# Design review: a helical minibinder for a chromosome partitioning protein

The target is a chromosome partitioning protein, or possibly one domain of it. The site spans strands, flanking helices and loops, with a hydrophobic patch bordered by polar and charged side chains. The 67-residue binder lays two helices across it.

Target sequence: MTKIISFIGQKGGSGKSTIAVHFAMEALLSQEGCQVAIIDMDPQGSVLEWSRMRKDANPVVVSATAKTLEQTLKQAQEEGFDYVVVDTPGRQDTTLIELVSAMSDLILLPLRPSLFDVRAVAGTITLLNAKACKMRFLLSQTPARGNQVADAEAYCARAHSEVAITRSKIGYRTAFQKAMIDGQGVQEVGRDGKKGQLEIAGLFEEILDLLGN

Starting binder: GYQEMIDELIEMYKEVIQMIIETAKEIENGDSDLSEEELLEILLALNSMIFAIHKEIKKLRKLKREQ

The two are predicted to dock like this:
Amino acid sequence: MTKIISFIGQKGGSGKSTIAVHFAMEALLSQEGCQVAIIDMDPQGSVLEWSRMRKDANPVVVSATAKTLEQTLKQAQEEGFDYVVVDTPGRQDTTLIELVSAMSDLILLPLRPSLFDVRAVAGTITLLNAKACKMRFLLSQTPARGNQVADAEAYCARAHSEVAITRSKIGYRTAFQKAMIDGQGVQEVGRDGKKGQLEIAGLFEEILDLLGN
Amino acid sequence: GYQEMIDELIEMYKEVIQMIIETAKEIENGDSDLSEEELLEILLALNSMIFAIHKEIKKLRKLKREQ
């Protein structure tokens, strides 16, 4: 059964596309014979560009709009894909949010641990809750020290109590940026990618547990 | 050799996938007389072609591993 994991964020240039790619890479590399597709819905096409730079043909990356997403997912399901990762555009509207929530097994909402990002997600949460899809905040680009992560968690628990936060965090790491430029994942870049790789692996395991595997 | 031929075929298929992706973007952004329904049909057909080509790449990889 195909698992559809969608990444929704409020602004482009976040870690959203980076985490989506790395989640797909973890599924691909950790599970032998696993078929993985990424649907790039961003008009900037950052995941499509990543795929163009990539030596390996896996994972499959295709584009979609709000109008083609449903049938594209059906095509992937019919072709026997195990995972489809949907990377939504950084700028979203009501129609897109409702469509993605209807079609996804899980929605991940990457947020930097900043008050601006945590406040800006309120509208998205309202639209998503109308569909009752499983969803989790994922704190990303986290600093190594300080109280920003704890403050963001407290705000979400108070203001967005209907959406749980993942235990996993994705740190701020230049290795992610380098991997994206080179058409790779941090899983493939050796020692410099190791900390990021461990964070992504932990996230992947946490998400598998949520999906019942 | 055999491994190199498989690698060349996979690279050719990857290039075709990229050409299809570029075509889809040009159609989406282009000025055309196509109806909305015709545009969606074409874009979906292009995605279906990418999935079909990926299936061929998977077969080639299996052949490479089974040597």
């Amino acid at each position: 059964m195909t698992k559809i994991i969608s990444f929704i964020g409020q602004k482009g240039g976040s870690g959203k596309s980076t985490i989506a790619v790395h989640f797909a890479m973890e599924a691909l590399l950790s599970q032998e014979g696993c078929q993985v597709a990424i649907i790039d819905m961003d008009p900037q096409g950052s995941v499509l560009e990543w795929s163009r730079m990539r030596k390996d043909a896996n994972p499959v990356v295709v584009s979609a709009t709000a109008k083609t997403l449903e049938q594209t997912l059906k095509q992937a399901q019919e072709e026997g894909f195990d995972y489809v990762v949907v990377d939504t555009p950084g700028r979203q509207d009501t129609t897109l949010i409702e469509l993605v929530s209807a079609m996804s097994d899980l929605i991940l909402l990457p947020l930097r641990p900043s008050l601006f990002d945590v406040r800006a997600v309120a509208g998205t949460i309202t639209l998503l809750n109308a569909k009752a899809c499983k969803m989790r905040f994922l704190l990303s680009q986290t600093p190594a020290r300080g109280n920003q992560v704890a403050d963001a968690e407290a705000y979400c628990a108070r203001a967005h109590s209907e959406v749980a936060i993942t235990r996993s965090k994705i740190g701020y790491r230049t290795a992610f940026q380098k991997a994206m430029i080179d058409g790779q994942g941090v899983q493939e870049v050796g020692r410099d990618g190791k900390k990021g790789q461990l964070e992504i692996a932990g996230l992947f395991e946490e998400i598998l547990d949520l999906l019942g595997n | 050799g055999y491994q190199e031929m498989i690698d060349e075929l996979i690279e050719m298929y990857k290039e075709v996938i990229q050409m299809i992706i570029e075509t889809a973007k040009e159609i989406e952004n282009g000025d055309s007389d196509l109806s909305e329904e015709e545009l969606l049909e074409i874009l979906l057909a292009l995605n279906s072609m990418i999935f079909a080509i990926h299936k061929e790449i998977k077969k080639l990889r299996k052949l490479k591993r089974e040597q």

All structures and effects described here come from computation, with none measured by experiment. Each variant applies its substitutions to the running best binder, initially the starting design.

## 1. Leu44 to Thr, Asn47 to His, Phe51 to Asn

On binder helix 2, Leu44 touches target Thr68, Gln71 and Gln75, Asn47 hydrogen-bonds to Thr72 and the Ser63 backbone, and Phe51 covers the patch around Val60, Val62, Ala76 and Phe81.

With this variant, binding is expected to decrease sharply, and no reliable pose emerges. Lost hydrophobic packing is a likely cause, though no substitution is isolated.

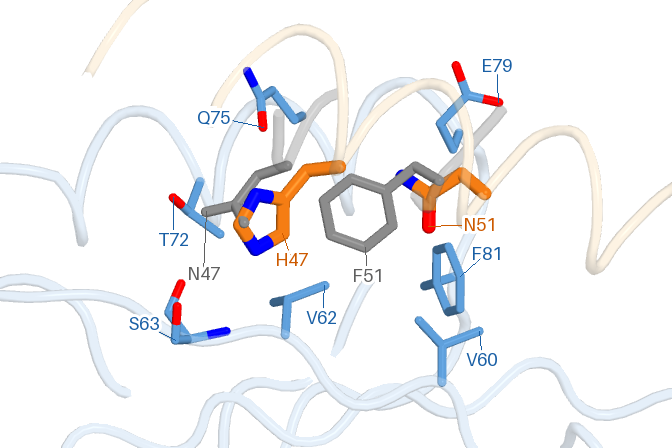
Phe51 to Asn and Asn47 to His near target Val62, Thr72 and Phe81, with old side chains gray, new ones orange and target residues blue. In every panel, a dashed line is a polar contact in that particular model; the discussion ignores those that don't recur across predictions.

## 2. Lys55 to Glu, Arg61 to Ile

Farther along helix 2, Lys55 grazes target Glu79, and Arg61 forms a salt bridge with target Asp56.

With these substitutions, the predicted hold loosens greatly, leaving the binder's placement uncertain. Removing two positive charges and adding a negative one probably suits these acidic neighbors poorly.

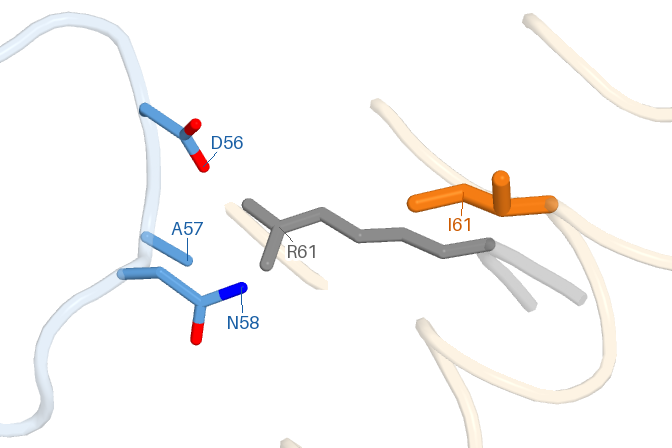
Arg61 to Ile beside target Asp56, Ala57 and Asn58.

## 3. Gln18 to Asp, Leu40 to Gln, Phe51 to Ile

Gln18 on helix 1 rests against target Arg52, Leu40 on helix 2 meets target Lys67, and Phe51 spans the hydrophobic patch.

The combination strongly disfavors modelled binding. Asp18 only brushes Arg52, Gln40 adds target Thr68, and Ile51 keeps just Glu79 and Phe81. Binder Asn47 also loses its bond to Thr72. The shorter, branched isoleucine may contribute by leaving much of the patch uncovered.

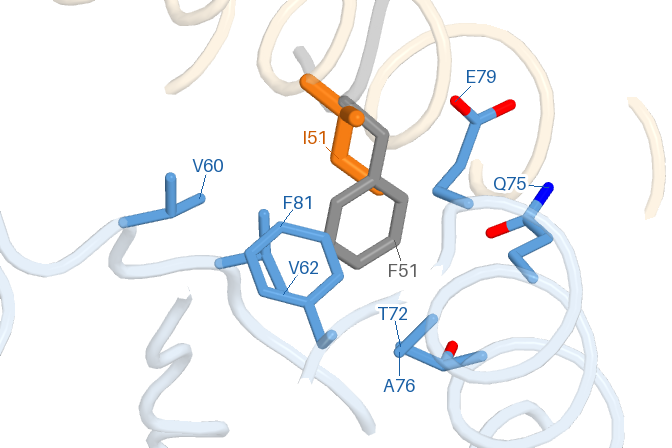
Phe51 to Ile with target Val60, Val62, Glu79 and Phe81.

## 4. Ile21 to Val

Ile21 on helix 1 lies against target Leu48.

Binding is expected to stay about level with the running best, which is retained. Valine still reaches Leu48, suggesting that the extra methyl group adds little.

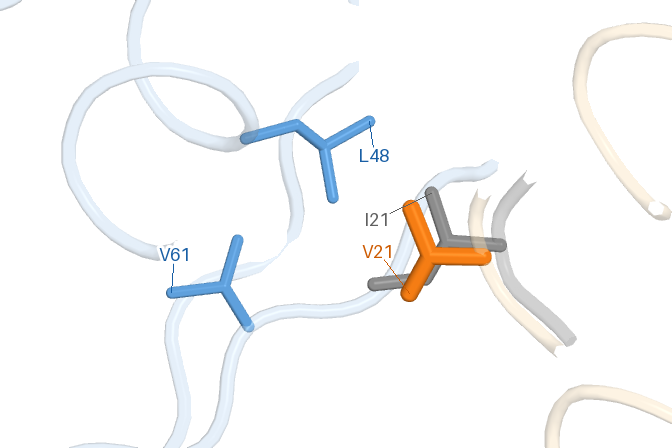
Ile21 to Val near target Leu48 and Val61.

## 5. Ser48 to Leu, Arg61 to Ile

On helix 2, Ser48 lightly contacts target Gln75, while Arg61 pairs with target Asp56.

With this pair, the computed hold loosens greatly, and no dependable pose remains. Crowding by leucine or a poor fit of isoleucine beside the polar loop could be responsible.

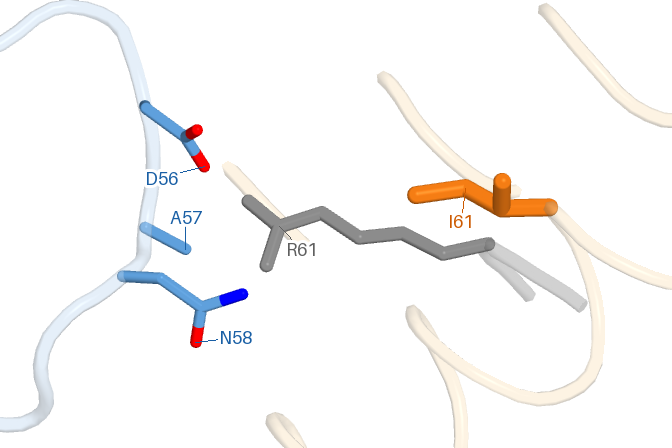
Arg61 to Ile at the target loop containing Asp56, Ala57 and Asn58.

## 6. Asn47 to Arg

Binder Asn47 touches target Val62 and hydrogen-bonds to Thr72 and the Ser63 backbone.

This substitution favors predicted binding and is carried forward. Arginine gives up the Ser63 bond but lies along target Val62, Gln71 and Thr72, bonding to Thr72 and Gln75. The pose shifts: binder Ile10 meets target Asp56 and binder Tyr13 engages Ser51 and Ala57, while Phe51 leaves Val60 and Thr72. The gain may reflect both arginine's reach and the reseating of helix 1.

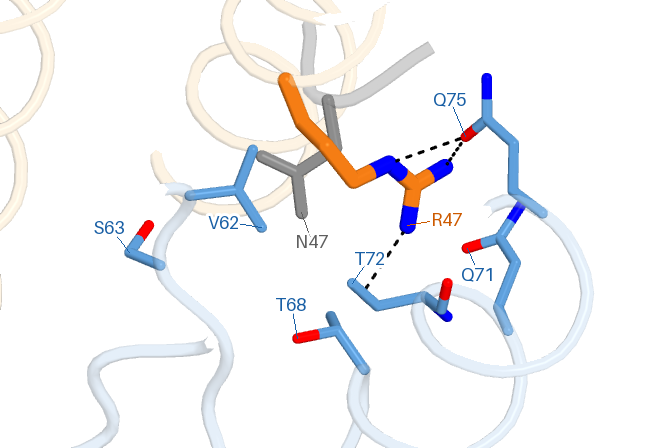
Asn47 to Arg among target Val62, Gln71, Thr72 and Gln75.

## 7. Phe51 to Leu

Binder Phe51 now contacts target Val62, Gln75, Ala76, Glu79 and Phe81.

With leucine here, binding is expected to fall far below the running best, and no reliable pose is found. Hydrophobicity alone seems insufficient, and the patch probably needs the broad, flat ring.

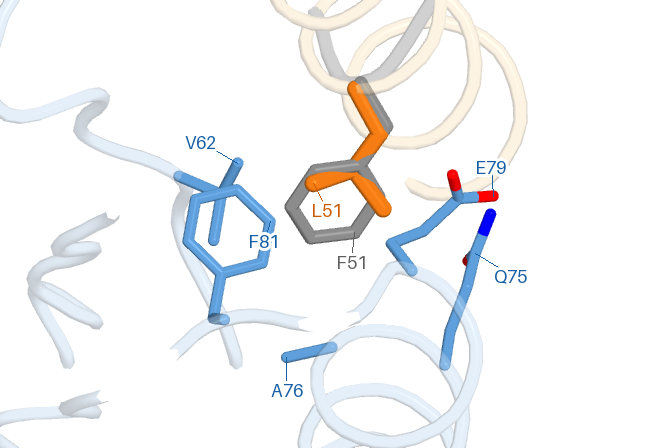
Phe51 to Leu with target Val62, Ala76 and Phe81.

## 8. Ala24 to Val, Glu28 to Asp

Toward the end of helix 1, Ala24 has no lasting target contact, and Glu28 leans on target Pro43.

The predicted hold tightens, and this variant becomes the running best. Both new residues touch Pro43, and binder Ile21 gains target Arg52. Valine's added nonpolar surface against the proline ring is a plausible reason, although neither substitution is tested alone.

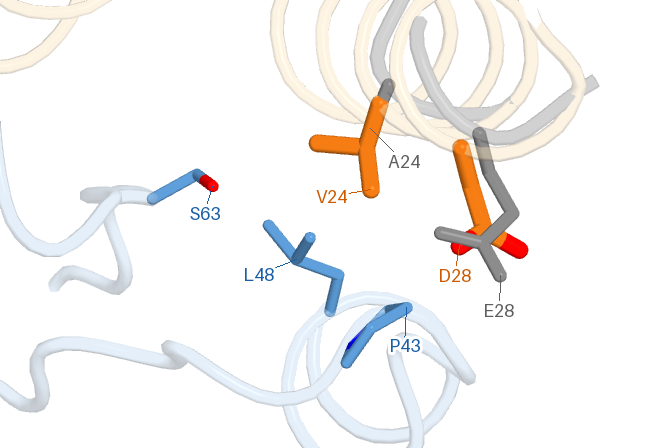
Ala24 to Val and Glu28 to Asp near target Pro43, Leu48 and Ser63.

## 9. Ile17 to Leu, Glu36 to Asp, Arg61 to Gln

Ile17 on helix 1 nestles among target Leu48, Arg52 and Val61. On helix 2, Glu36 and Arg61 form salt bridges with target Lys67 and Asp56, respectively.

These substitutions strongly disfavor computed binding. In a shifted pose, Asp36 keeps its bridge, Gln61 only skims the loop, and Leu17 has no stable contact. Binder Ile10 and Tyr13 lose contacts too. Isoleucine's particular branching may matter, but its share is unresolved.

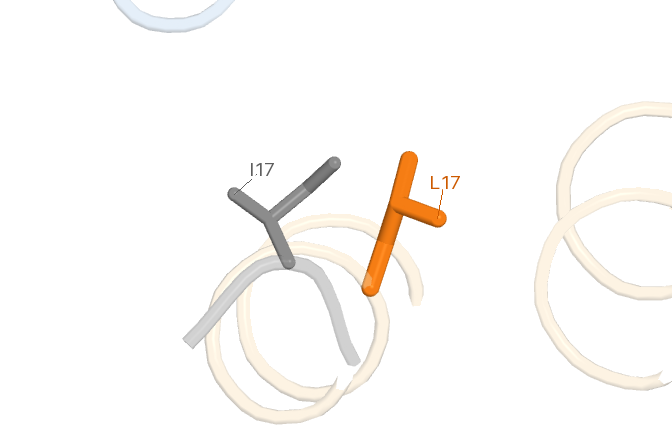
Ile17 to Leu, with no target residue near enough to be drawn.

## 10. Lys14 to Pro, Asp28 to Gly, Arg61 to Phe

Lys14 on helix 1 hydrogen-bonds to the backbone of target Arg54. Binder Asp28 touches Pro43, and Arg61 pairs with Asp56.

Binding is expected to decrease steeply, with no trustworthy pose. Proline cannot donate lysine's hydrogen bond, and both proline and glycine may destabilize the helix.

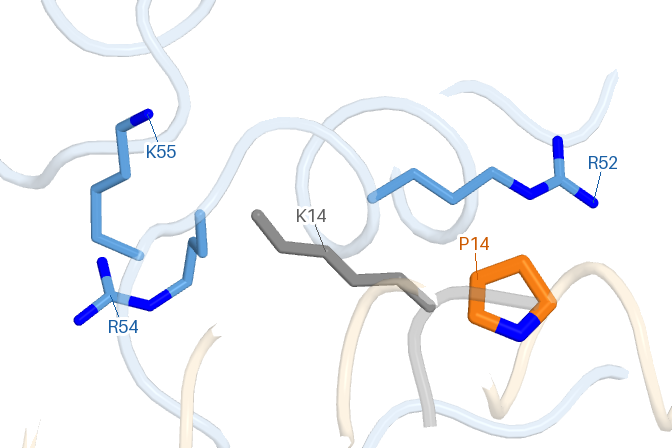
Lys14 to Pro beside target Arg52, Arg54 and Lys55.

## 11. Tyr13 to Arg, Asp28 to Leu, Arg47 to Val

Binder Tyr13 bonds to target Ser51 and the Val61 backbone while touching Ala57 and Val60. Binder Asp28 meets Pro43, and Arg47 bonds to Thr72 and Gln75.

The modelled hold is essentially unchanged, so the running best stands. Arg13 bonds to target Ser51 and the Arg54 backbone, which binder Lys14 releases. Leu28 keeps Pro43, and Val47 retains only Val62. New bonds at position 13 may offset the losses elsewhere.

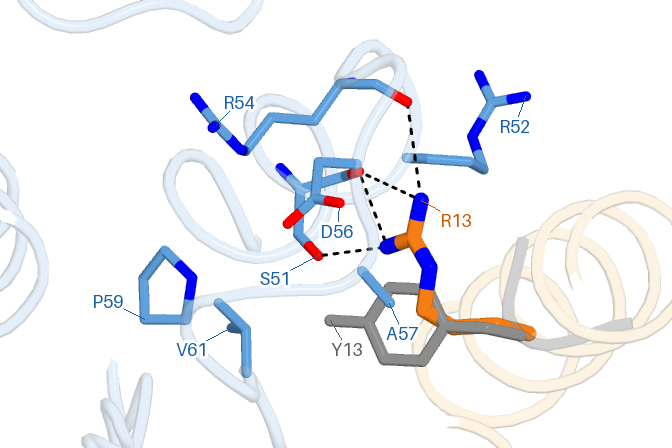
Tyr13 to Arg with target Ser51, Arg54, Ala57 and Val61.

## 12. Arg47 to Phe, Phe51 to His

Binder Arg47 bonds to target Thr72 and Gln75, one helical turn from Phe51 on the hydrophobic patch.

The pair heavily disfavors predicted binding, and the pose becomes uncertain. Histidine is probably too small and polar for the patch, and a ring at position 47 does not appear to compensate.

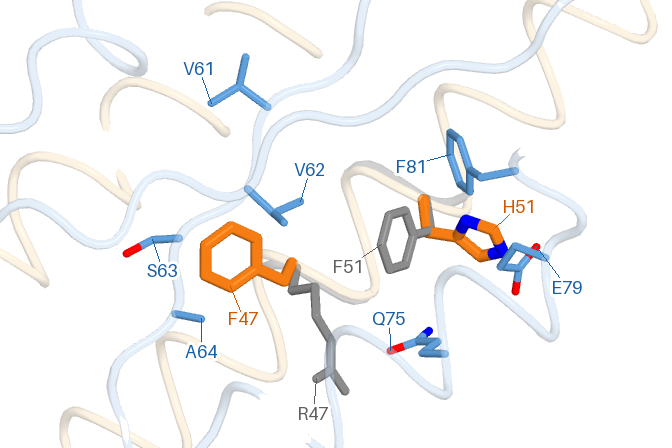
Arg47 to Phe and Phe51 to His near target Val62, Gln75 and Phe81.

## 13. Tyr13 to Phe, Lys14 to Arg, Phe51 to Trp

Binder Tyr13 and Lys14 supply hydrogen bonds to target Ser51, Val61 and Arg54, while Phe51 occupies the patch.

Binding is expected to drop far below the running best, with no convincing placement. Although each change is conservative, the missing hydroxyl, broader cation or larger ring could each spoil a close fit.

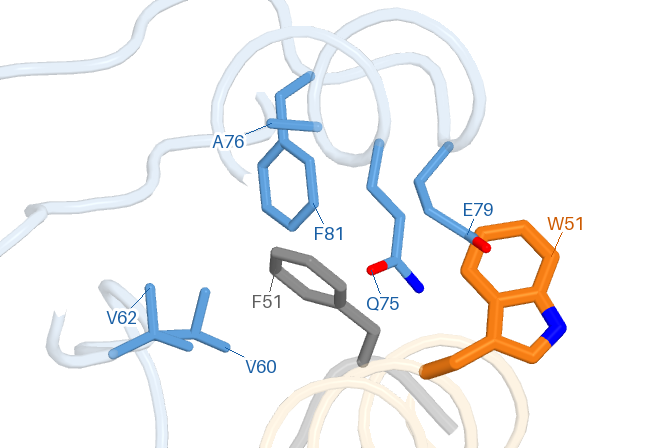
Phe51 to Trp with target Val60, Val62, Ala76 and Phe81.

## 14. Lys14 to Glu

Binder Lys14 donates a hydrogen bond to the target's Arg54 backbone.

With glutamate, the predicted hold loosens greatly, and no reliable pose survives. A carboxylate cannot donate that bond and may be repelled by nearby target Asp56.

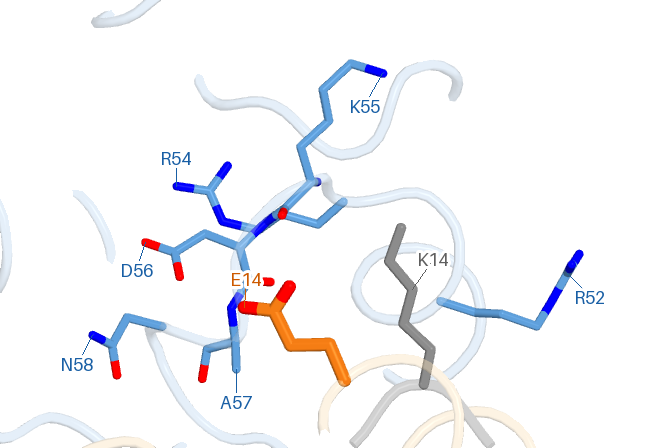
Lys14 to Glu beside target Arg54, Lys55 and Asp56.

## 15. Tyr13 to Phe

Binder Tyr13 bonds to target Ser51 and the Val61 backbone, and phenylalanine lacks only its hydroxyl.

This substitution strongly disfavors modelled binding. The pose shifts, Phe13 finds no steady partner, and binder Lys14 and His54 lose bonds to target Arg54 and Gln35. A bulky ring without a polar tip seems ill suited to this spot.

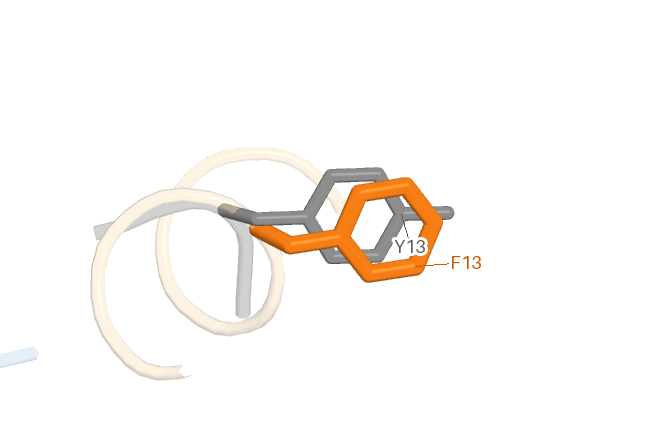
Tyr13 to Phe, with no target residue close enough to be shown.

## 16. Met5 to Gln, Tyr13 to Asn, Arg47 to Asn

Met5, early in helix 1, has no lasting target contact. Binder Tyr13 bonds to target Ser51 and Val61, and Arg47 to Thr72 and Gln75.

Binding is expected to increase, and all three substitutions are carried forward. Gln5 remains unengaged, Asn13 touches target Ala57, and Asn47 recovers the Ser63 backbone bond. Binder Leu40, Ser48 and Phe51 gain target Thr68, Gln75 and Val60, respectively, although Ile21 and Ile50 each shed a contact. Better seating of helix 2 may explain the gain, and tyrosine's bonds appear dispensable in this setting.

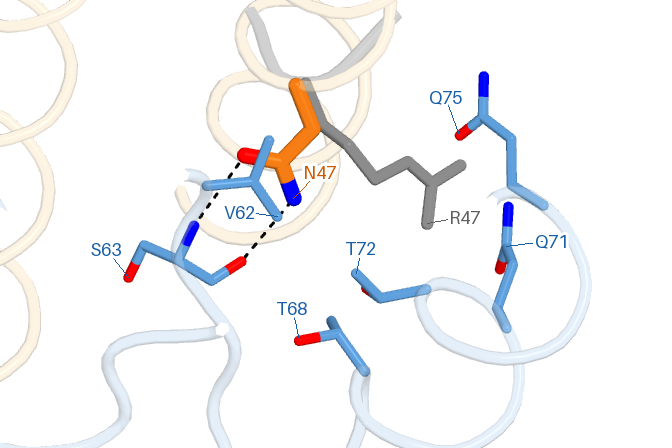
Arg47 to Asn among target Val62, Ser63, Thr72 and Gln75.

## 17. Asp28 to Glu, Arg61 to Met

Binder Asp28 rests on target Pro43, and Arg61 pairs with target Asp56.

The computed hold is about the same, and neither substitution is kept. Glu28 still touches Pro43, while Met61 has no steady contact, suggesting that the salt bridge is not essential here.

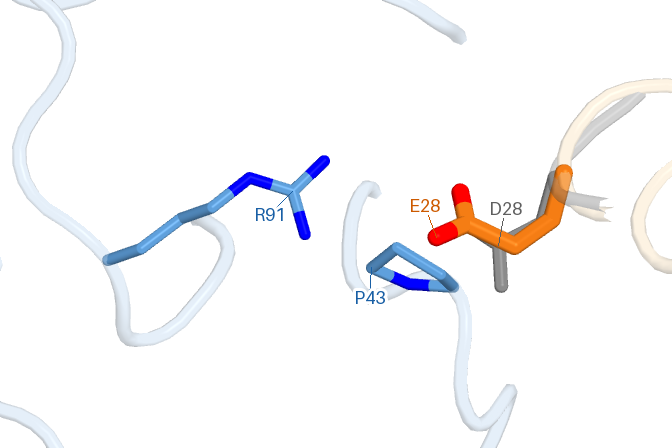
Asp28 to Glu near target Pro43 and Arg91.

## The resulting design

Variant 16 is the overall best, with a confidently modelled interface and much better predicted binding than the start. It carries Met5 to Gln, Tyr13 to Asn, Ala24 to Val and Glu28 to Asp.

Final binder: GYQEQIDELIEMNKEVIQMIIETVKEIDNGDSDLSEEELLEILLALNSMIFAIHKEIKKLRKLKREQ

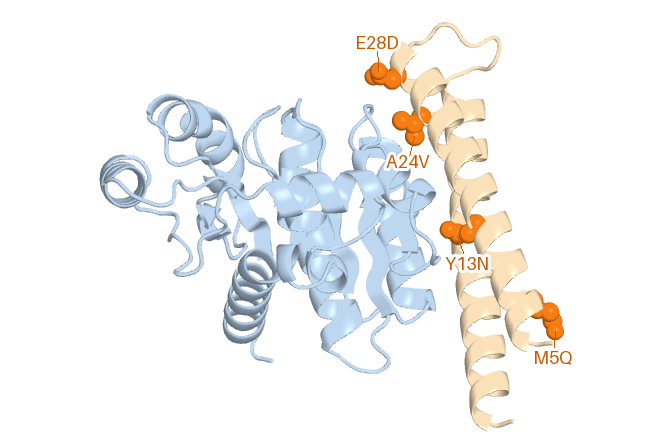
The final complex, with the target pale blue, the binder pale orange and side chains that differ from the start as orange spheres.

## What this target wants

The predictions favor phenylalanine at binder position 51, over target Val60, Val62, Ala76 and Phe81. Every variant replacing it fares much worse, though only leucine is tested alone. Beside it, they favor a hydrogen-bonding residue at 47, either asparagine or arginine depending on the surrounding sequence.

On helix 1, they favor lysine at 14 and a polar group at 13. Branched nonpolar residues suit positions 17 and 21 against target Leu48, and 24 against Pro43. Binder position 28 is permissive. Arg61 is a reasonable default, since variants replacing it fare much worse except the one with methionine, though all carry other changes.

The predictions argue against an acid at 14, phenylalanine at 13 and a smaller side chain at 51. More tentatively, they discourage helix breakers in helix 1 and added negative charge facing target Glu79.